# A nanobody against an XRE-family transcriptional regulator: mutations at the paratope

## The target surface and the starting design

The target was a transcriptional regulator of the XRE family from Betaproteobacteria, possibly represented here by a single domain. Such proteins typically bind DNA through a helix-turn-helix fold.

Target sequence: MKQRDYETLRQHLATNLKKFRREHALSQERLSFEAELDRTYVSQIERSLGNPSLLVIAALATALGKDVCELLSAPPPRQRAK

The surface covered by the binder combined two stretches of the target. The first ran from H24 to R39, with H24, E29, R30, S32, F33 and E34 in helices and L26, S27, E36, L37 and R39 in loops. The second comprised T62, A63 and L64 at a helix end, followed by the loop residues G65, K66 and D67. The surface was therefore mixed: an exposed aromatic ring at F33, acidic side chains at E29, E34 and E36, basic ones at R30 and R39, and a small, largely uncharged patch around A63.

The binder was a nanobody, numbered sequentially along the chain rather than by an antibody scheme.

Starting nanobody: QVQLQESGGGLVQAGESLRLSCAASGGTKNINVMGWFRQAPGKEREFVASIRPITGSAYAMDFVKGRFTISRDNSKNTLYLQMNSLKPEDTAVYYCAAKKKSGRLFTINTPAYWGQGTQVTVSS

Here is the predicted structure of the unmutated complex.
């Protein structure tokens, strides 16, 4: 089984966070408020910037009603004809 | 047991201002978020704005941003909503709400405590 490097994990987190945030119809700023983070923190994560701590990832998961594993999981691959 | 009491509602003309107050009493020590919701006739109750008492961090929905300001007087355990440039579509019963538990979204289903509401009517 192939291990994911850090840059891949950042990209997966950004993708999943955007997906779950939109499912709740939340702006990036509102989710930052709800997770007790600075106003721009969610924006930074969704741009794959910064290095969020486990504490921050757990706060986001709690706000969204998700497990941390759901935020860090590999998103489904795009389906392609082949 | 937290008790919330709204005041300051009334009838105003479009373009005018109004300030709502919400006095909090009882076991207020561990309130995580306070905020305002509103319910227009025939509509579902909707979130307007919230504030975290400890940090003063605040958020307001886009449909009121720039017009409404949420604030809190720490010394009086009182939450305010300053409503400027009022429009007829702001007509609603306004509810103060609070929750103690951290981590969950502040939505119509999460506050443990609600006020009885105060009517705001904006005539054209």
């Amino acid at each position: 089984m192939k291990q994911r490097d850090y840059e891949t994990l950042r990209q997966h987190l950004a993708t999943n966070l955007k997906k779950f945030r939109r499912e709740h119809a939340l702006s990036q700023e509102r989710l930052s408020f709800e997770a007790e983070l600075d106003r721009t923190y969610v924006s930074q994560i969704e741009r794959s910037l910064g290095n969020p701590s486990l504490l921050v990832i757990a706060a986001l998961a709690t706000a969204l009603g998700k497990d941390v594993c759901e935020l860090l999981s590999a998103p489904p691959p795009r389906q392609r004809a082949k | 047991q937290v008790q919330l009491q709204e005041s300051g509602g009334g009838l105003v003309q479009a373009g005018e201002s109004l300030r709502l107050s919400c006095a909090a009493s009882g076991g207020t020590k561990n309130i995580n978020v306070m905020g305002w919701f509103r319910q227009a006739p025939g509509k579902e109750r909707e979130f307007v704005a919230s504030i975290r008492p400890i940090t003063g961090s605040a958020y307001a929905m886009d449909f009121v941003k720039g017009r409404f300001t949420i604030s809190r007087d720490n010394s009086k355990n009182t939450l305010y909503l300053q409503m400027n440039s009022l429009k007829p579509e702001d007509t609603a019963v306004y509810y103060c709400a609070a929750k103690k538990k951290s981590g969950r979204l502040f939505t119509i289903n999460t506050p443990a405590y609600w006020g009885q509401g105060t009517q705001v009517t904006v005539s054209s």

All structures and binding outcomes were computed with a model, not measured, so whether any design really binds is unknown. The model gave no reliable placement for the starting nanobody, so its contacts cannot be described. Each design below was compared with the incumbent, the best design up to that point.

## K29F, A58S and S102R

The first design carried K to F at position 29 in CDR1, A to S at position 58 in CDR2, and S to R at position 102 in CDR3. It ranked better than the start in predicted affinity and became the incumbent, with all three mutations carried forward. In the new model, binder R102 formed a salt bridge with target E36, S58 made only slight contact with target F33, and F29 had no lasting contact. The new charge pairing may have helped, but the three mutations were not separated.

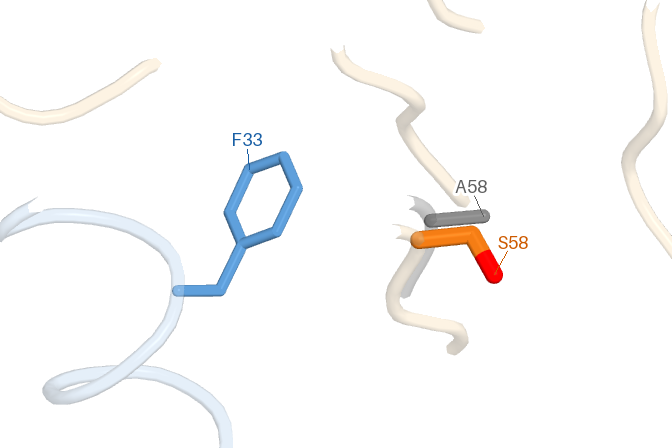
Close-up of A58S beside target F33, with the old side chain in gray, the new one in orange and the target residue in blue. Throughout, dashed lines are the polar contacts of just the one model drawn; the description keeps to bonds found in a majority of the models.

## R52E, S57D and L105I

This design changed R to E at position 52 and S to D at position 57, both in CDR2, and L to I at position 105 in CDR3. Predicted affinity fell sharply, and the incumbent was kept. There, binder R52 had packed on target F33 and E36, formed a salt bridge with E36 and hydrogen-bonded to the backbone of F33 and E34. S57 had only grazed F33, while L105 had packed on H24, L26, E34 and A63. The variant could not be placed reliably. Two new acidic side chains near the target's glutamates probably caused repulsion, although the contribution of L105I is unknown.

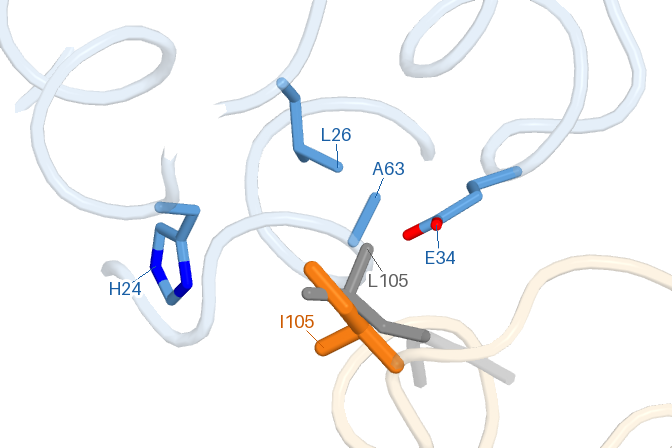
Close-up of L105I with target residues H24, L26, E34 and A63.

## S57R

A single mutation, S to R at position 57 in CDR2, was tested next. It ranked better in predicted affinity, and R57 was carried forward. The serine had only brushed target F33. The arginine packed on that ring and hydrogen-bonded to the backbone of target L37, despite lying close to the like charge of R39. The longer side chain's greater reach is the likely reason for the gain, which belongs to this mutation alone.

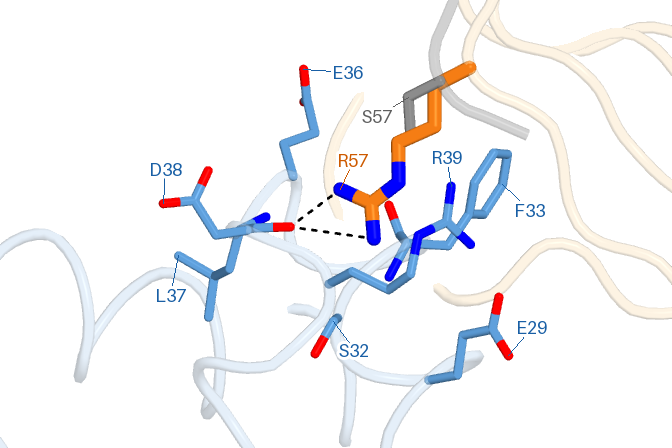
Close-up of S57R with target residues E29, S32, F33, E36, L37, D38 and R39.

## I54S, R57G and R104Y

Here I became S at position 54 and R became G at position 57, both in CDR2, while R became Y at position 104 in CDR3. The design ranked far worse in predicted affinity, and the incumbent stayed in place. Binder I54 had no steady target contact to lose, whereas R57 had its packing on F33 and its hydrogen bond to the L37 backbone. R104 had made light contact with target E34, T62, A63 and G65. No dependable pose was obtained for the variant. Glycine cannot replace the arginine side chain's contacts, a plausible part of the loss, but the effect of R104Y was not isolated.

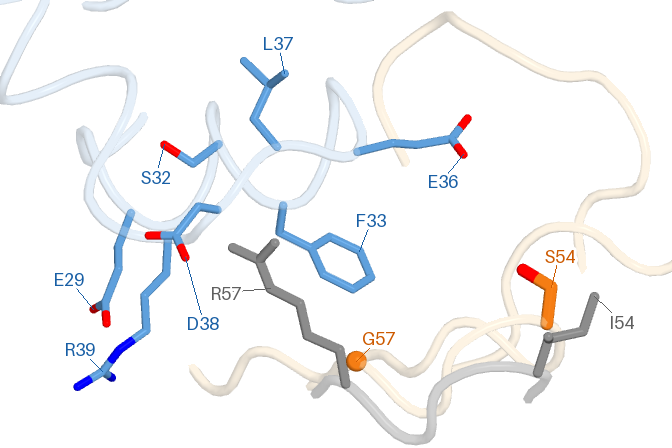
Close-up of R57G and I54S with target residues E29, S32, F33, E36, L37, D38 and R39.

## I54D, R57G and S58A

Three CDR2 mutations were combined: I to D at position 54, R to G at position 57, and S to A at position 58. This combination was expected to reduce affinity strongly, and none of it was kept. The incumbent's R57 again had the substantial contacts, with target F33 and the L37 backbone; S58 merely skimmed F33 and R39, and I54 touched nothing steadily. The model did not settle on a trustworthy arrangement for the variant. Loss of the arginine side chain is again a reasonable partial explanation, with the share of I54D unresolved.

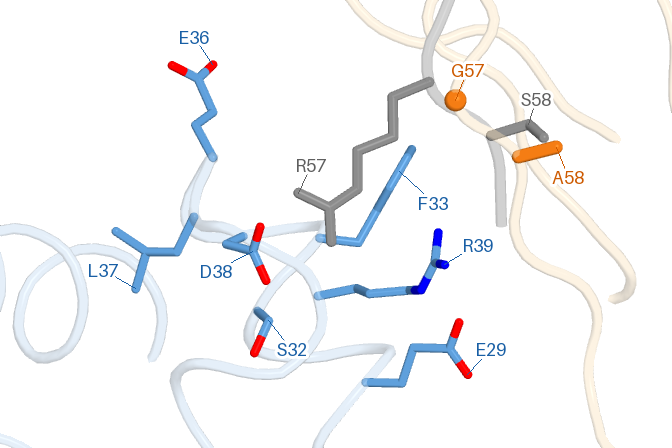
Close-up of R57G and S58A with target residues E29, S32, F33, E36, L37, D38 and R39.

## V33A, S58A and R104K

This design paired V to A at position 33 in CDR1 with S to A at position 58 in CDR2 and R to K at position 104 in CDR3. Its predicted affinity was essentially unchanged, and the incumbent was retained. Binder V33 had packed on target F33, a contact the smaller alanine did not make. A58 still touched F33 lightly, K104 kept slight contact with E34 and T62, and binder M61 now packed on target R30. The mutations were conservative in size or charge, which may be why the net effect was so small.

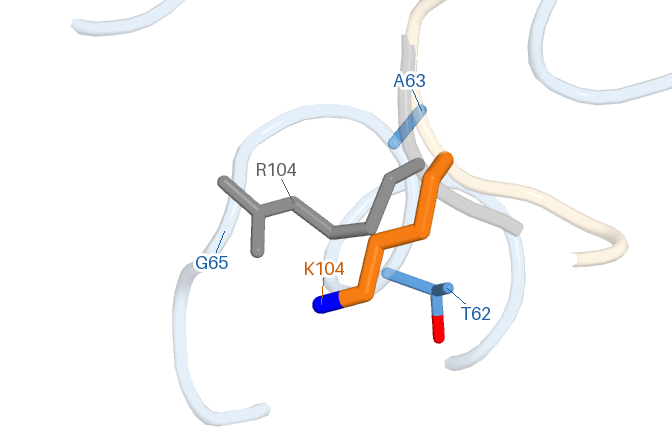
Close-up of R104K with target residues T62, A63 and G65.

## R52W, G103F and L105Q

R was changed to W at position 52 in CDR2, and in CDR3 G became F at position 103 and L became Q at position 105. The design ranked far worse in predicted affinity, so the incumbent remained. Its R52 had the salt bridge with target E36, the hydrogen bonds to the F33 and E34 backbone, and the packing on F33 and E36. G103 had paired backbone to backbone with target A63, and L105 had packed on H24, L26, E34 and A63. The variant had no credible pose. Tryptophan lacks the positive charge that had faced E36, a likely contributor among three untested individually.

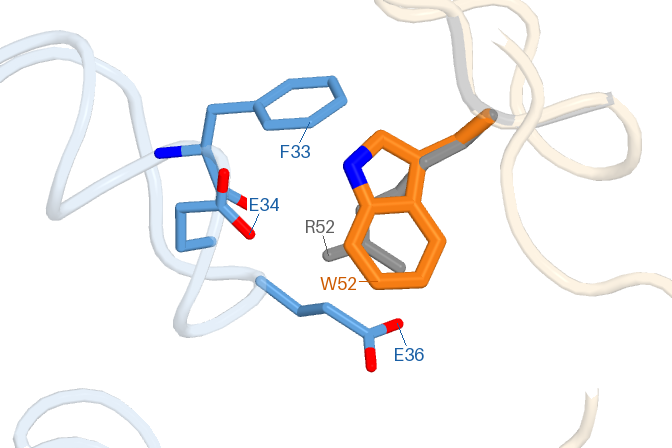
Close-up of R52W, laid onto the earlier design's pose, with target residues F33, E34 and E36.

## R57G, K101E and R102T

This design combined R to G at position 57 in CDR2 with two CDR3 mutations, K to E at position 101 and R to T at position 102. It ranked worse in predicted affinity, and the incumbent was unchanged. R57 had contacted target F33 and the L37 backbone, R102 had formed a salt bridge with E36, and K101 had no steady contact. The variant's binding mode was left uncertain. All three mutations removed positive charge opposite a surface containing several glutamates, which probably weakened the predicted attraction.

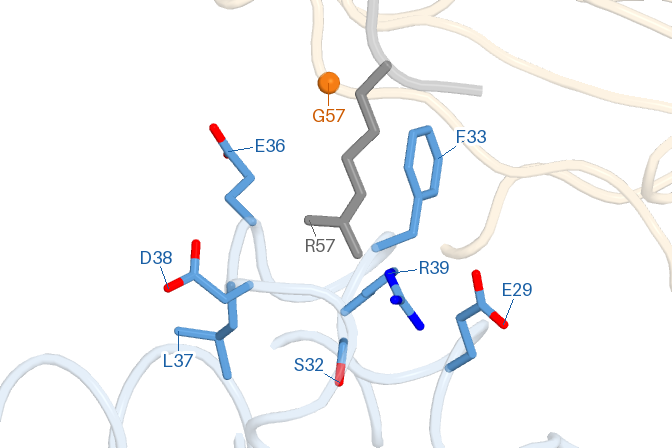
Close-up of R57G with target residues E29, S32, F33, E36, L37, D38 and R39.

## R52K, R104G and L105P

R became K at position 52 in CDR2, while in CDR3 R became G at position 104 and L became P at position 105. The design ranked better in predicted affinity, and all three mutations entered the incumbent. Binder K52 kept the salt bridge with target E36, the packing on F33 and E36 and a hydrogen bond to the E34 backbone. G104 lightly touched T62, A63, L64 and G65, and P105 packed on H24, L26, E34 and L64. The salt bridge between R102 and E36 disappeared. Retained charge at position 52 fits the result, but the contacts do not show which mutation produced the gain.

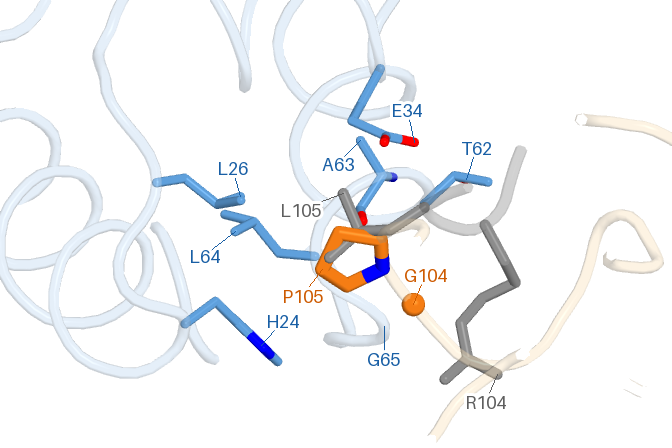
Close-up of L105P and R104G with target residues H24, L26, E34, T62, A63, L64 and G65.

## V33A, R57G and P105L

V to A at position 33 in CDR1 was combined with R to G at position 57 in CDR2 and P to L at position 105 in CDR3. Predicted affinity dropped far below that of the incumbent, which was retained. Binder A33 lost the packing on target F33, and G57 only grazed that ring, without the arginine's hydrogen bond to the L37 backbone. L105 still packed on H24, L26 and E34, exchanging L64 for A63, and G104 gained a backbone pairing with T62. The missing arginine side chain is a likely contributor, though the size of the drop is not fully explained by these contacts.

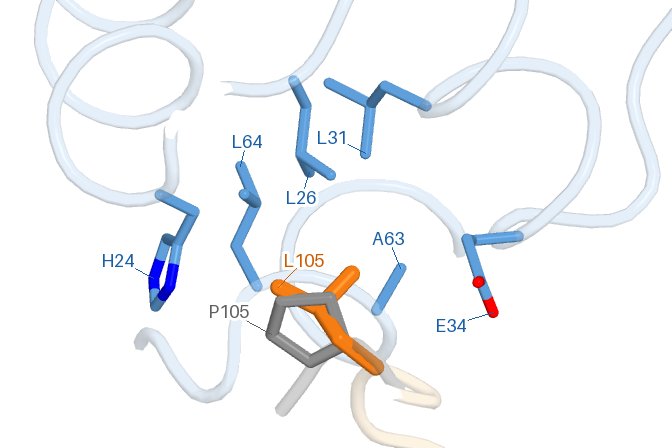
Close-up of P105L with target residues H24, L26, L31, E34, A63 and L64.

## Y59W, G104R and P105V

This design changed Y to W at position 59 in CDR2, G to R at position 104 and P to V at position 105, the latter two in CDR3. It was expected to reduce affinity severely, and the incumbent stood. Binder Y59 had packed on target E29, R30 and F33 and hydrogen-bonded to S27. G104 had sat lightly against T62, A63, L64 and G65, beside P105 with its packing on H24, L26, E34 and L64. No secure pose emerged. The added bulk at positions 59 and 104 may have been hard to accommodate, but the mutations were not tested separately.

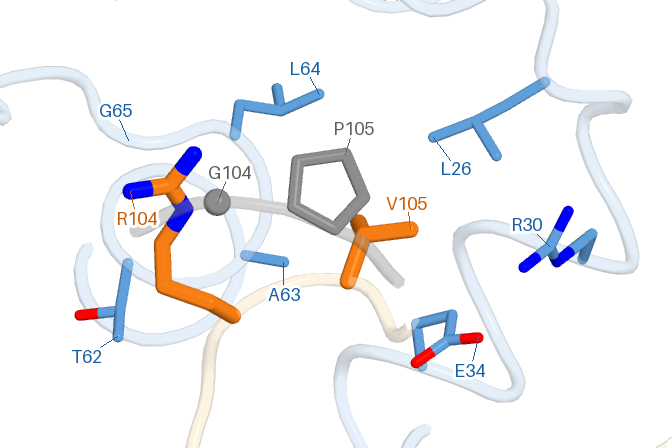
Close-up of P105V and G104R with target residues L26, R30, E34, T62, A63, L64 and G65.

## K52G

Position 52 in CDR2 was then changed alone, from K to G. The design ranked far worse in predicted affinity, and K52 was kept. The lysine had packed on target F33, E34 and E36, hydrogen-bonded to the E34 backbone and formed a salt bridge with E36. The glycine variant could not be positioned with confidence. Glycine offers neither charge nor a side chain to pack, and because nothing else changed, the predicted loss can be assigned to this position.

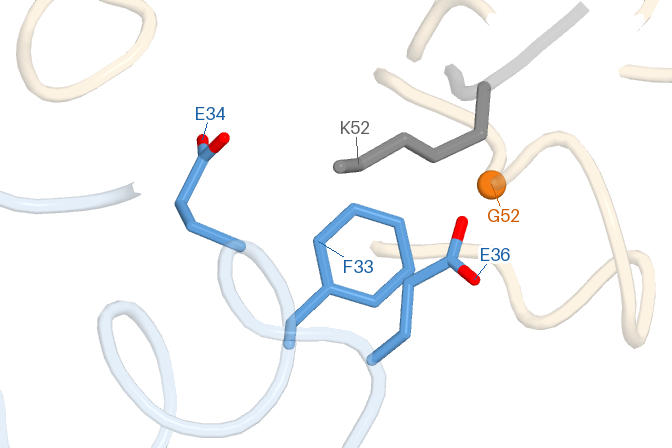
Close-up of K52G with target residues F33, E34 and E36.

## V33A, P53W and G103R

This design joined V to A at position 33 in CDR1, P to W at position 53 in CDR2 and G to R at position 103 in CDR3. It ranked better in predicted affinity, and all three mutations were carried forward. Binder R103 packed on target G65 and hydrogen-bonded to its backbone, where G103 had made no steady contact. W53 touched nothing steadily, and A33 gave up the packing on F33. Elsewhere, K52 moved its salt bridge from E36 to E34, G104 paired with the T62 backbone, and S50 and P105 lost contacts with F33 and L64 respectively. The new reach of R103 may have helped, but its effect was not isolated.

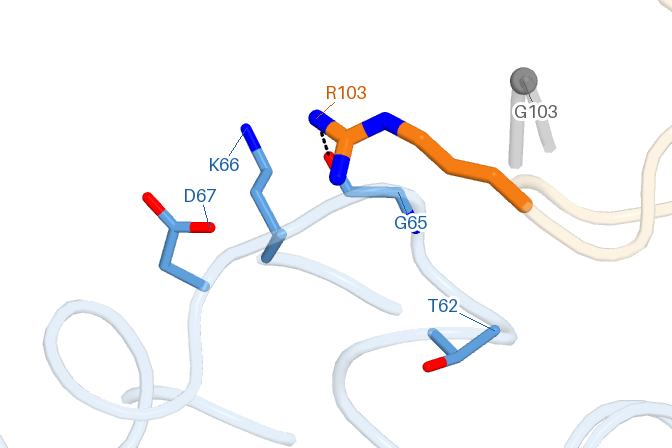
Close-up of G103R with target residues T62, G65, K66 and D67.

## I108V

A single mutation, I to V at position 108 in CDR3, came next. Predicted affinity stayed about level, and I108 was retained. Neither side chain had a steady target contact. The exchange of one aliphatic residue for a slightly smaller one, away from the target, probably explains the absence of a clear effect.

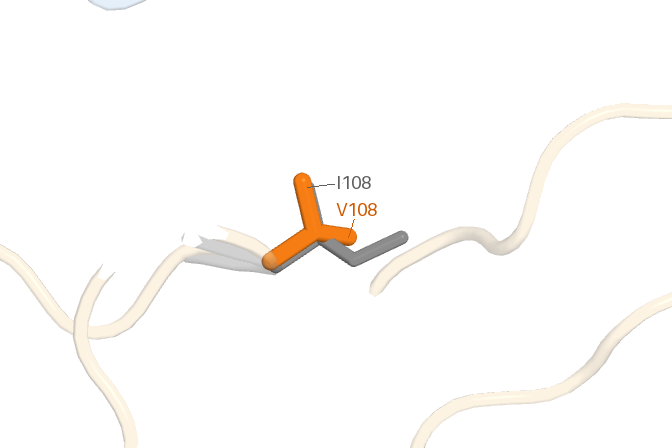
Close-up of I108V, with no target residue close enough to be drawn.

## N32Y, K101T and I108V

N became Y at position 32 in CDR1, and in CDR3 K became T at position 101 and I became V at position 108. The design ranked about equal to the incumbent in predicted affinity and did not replace it. Binder Y32 packed on and hydrogen-bonded to target E36, while positions 101 and 108 remained without steady contacts. S50 regained packing on F33 and P105 on L64, but K52 lost its salt bridge with E34 and R57 its packing on E36. These gains and losses may have offset one another.

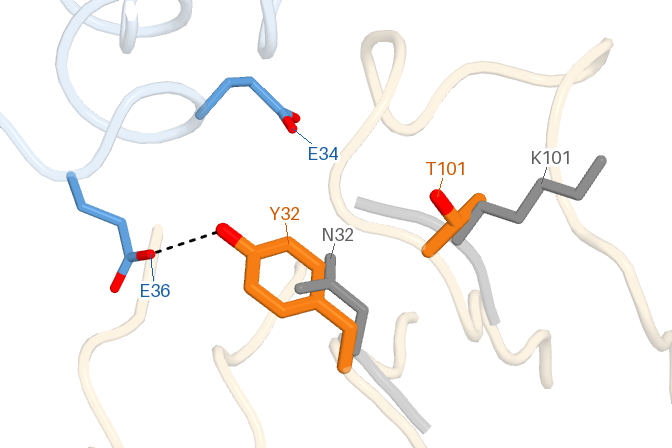
Close-up of N32Y and K101T with target residues E34 and E36.

## K52N, Y59Q and G104M

This design carried K to N at position 52 and Y to Q at position 59, both in CDR2, and G to M at position 104 in CDR3. Predicted affinity fell steeply, and the incumbent was kept. Its K52 had formed a salt bridge with target E34 and packed on F33, E34 and E36; Y59 had packed on E29, R30 and F33; and G104 had paired with the T62 backbone. The variant's pose was unreliable. Asparagine lacks lysine's positive charge and glutamine lacks tyrosine's aromatic ring, so both probably contributed, in unknown proportion.

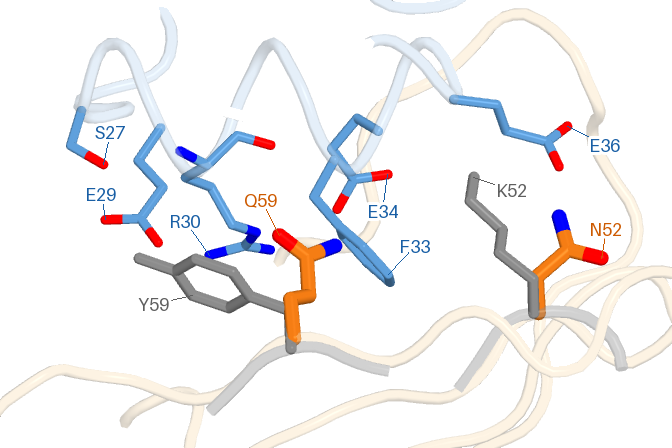
Close-up of K52N and Y59Q, laid onto the earlier design's pose, with target residues S27, E29, R30, F33, E34 and E36.

## The final design

The best design overall was the one that introduced V33A, P53W and G103R on top of the earlier accepted mutations. It ranked far better than the start in predicted affinity, with moderate confidence in its modelled interface.

Final nanobody: QVQLQESGGGLVQAGESLRLSCAASGGTFNINAMGWFRQAPGKEREFVASIKWITGRSYAMDFVKGRFTISRDNSKNTLYLQMNSLKPEDTAVYYCAAKKKRRGPFTINTPAYWGQGTQVTVSS

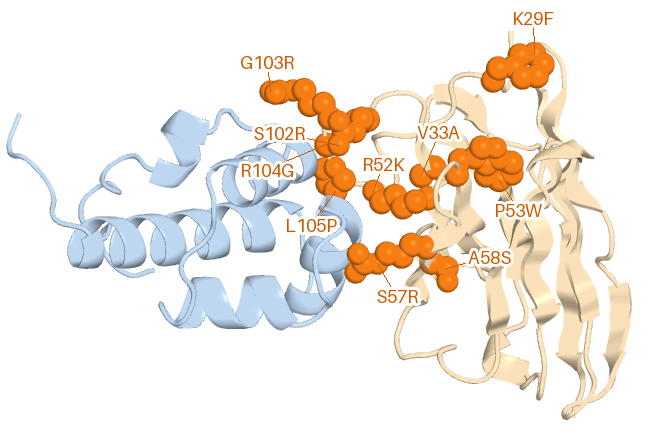
The whole final complex, with the target in pale blue, the binder in pale orange and the side chains that differ from the start as orange spheres.

## What this target wants from a binder

The predictions favor a basic side chain at binder position 52, facing target E34 and E36. Arginine and lysine both served in successful designs, glycine alone was severely unfavorable, and glutamate, tryptophan and asparagine appeared only in combinations that ranked far worse. At position 57, the predictions favor arginine, which covers F33 and reaches the L37 backbone. Its gain over serine was isolated; glycine there always accompanied a loss, but never alone.

Tyrosine at position 59 is the safest choice against E29, R30 and F33, since tryptophan and glutamine occurred only in poorly ranked combinations. In CDR3, proline at position 105 suits the patch formed by H24, L26 and E34. Leucine also supported earlier incumbents, but isoleucine, valine and glutamine came with large predicted losses, so greasiness alone is not a sufficient guide. Glycine at position 104 allows close backbone pairing with T62, and bulky replacements are best avoided, with the caution that none was tested alone. Arginine at position 103 can reach G65, although its benefit is likewise unseparated. The final model also had supporting contacts from F47 to R30, from K65 to E29, and from the backbone of F106 to R30 and E34.

Not every contact mattered equally. The packing of V33 on F33 proved dispensable in some combinations, and a new tyrosine contact with E36 brought no predicted gain. Overall, the predictions favor positive charge near the glutamates, an aromatic ring at position 59 and a compact residue at position 104, while added acid or lost side chains in the centre of CDR2 are best avoided.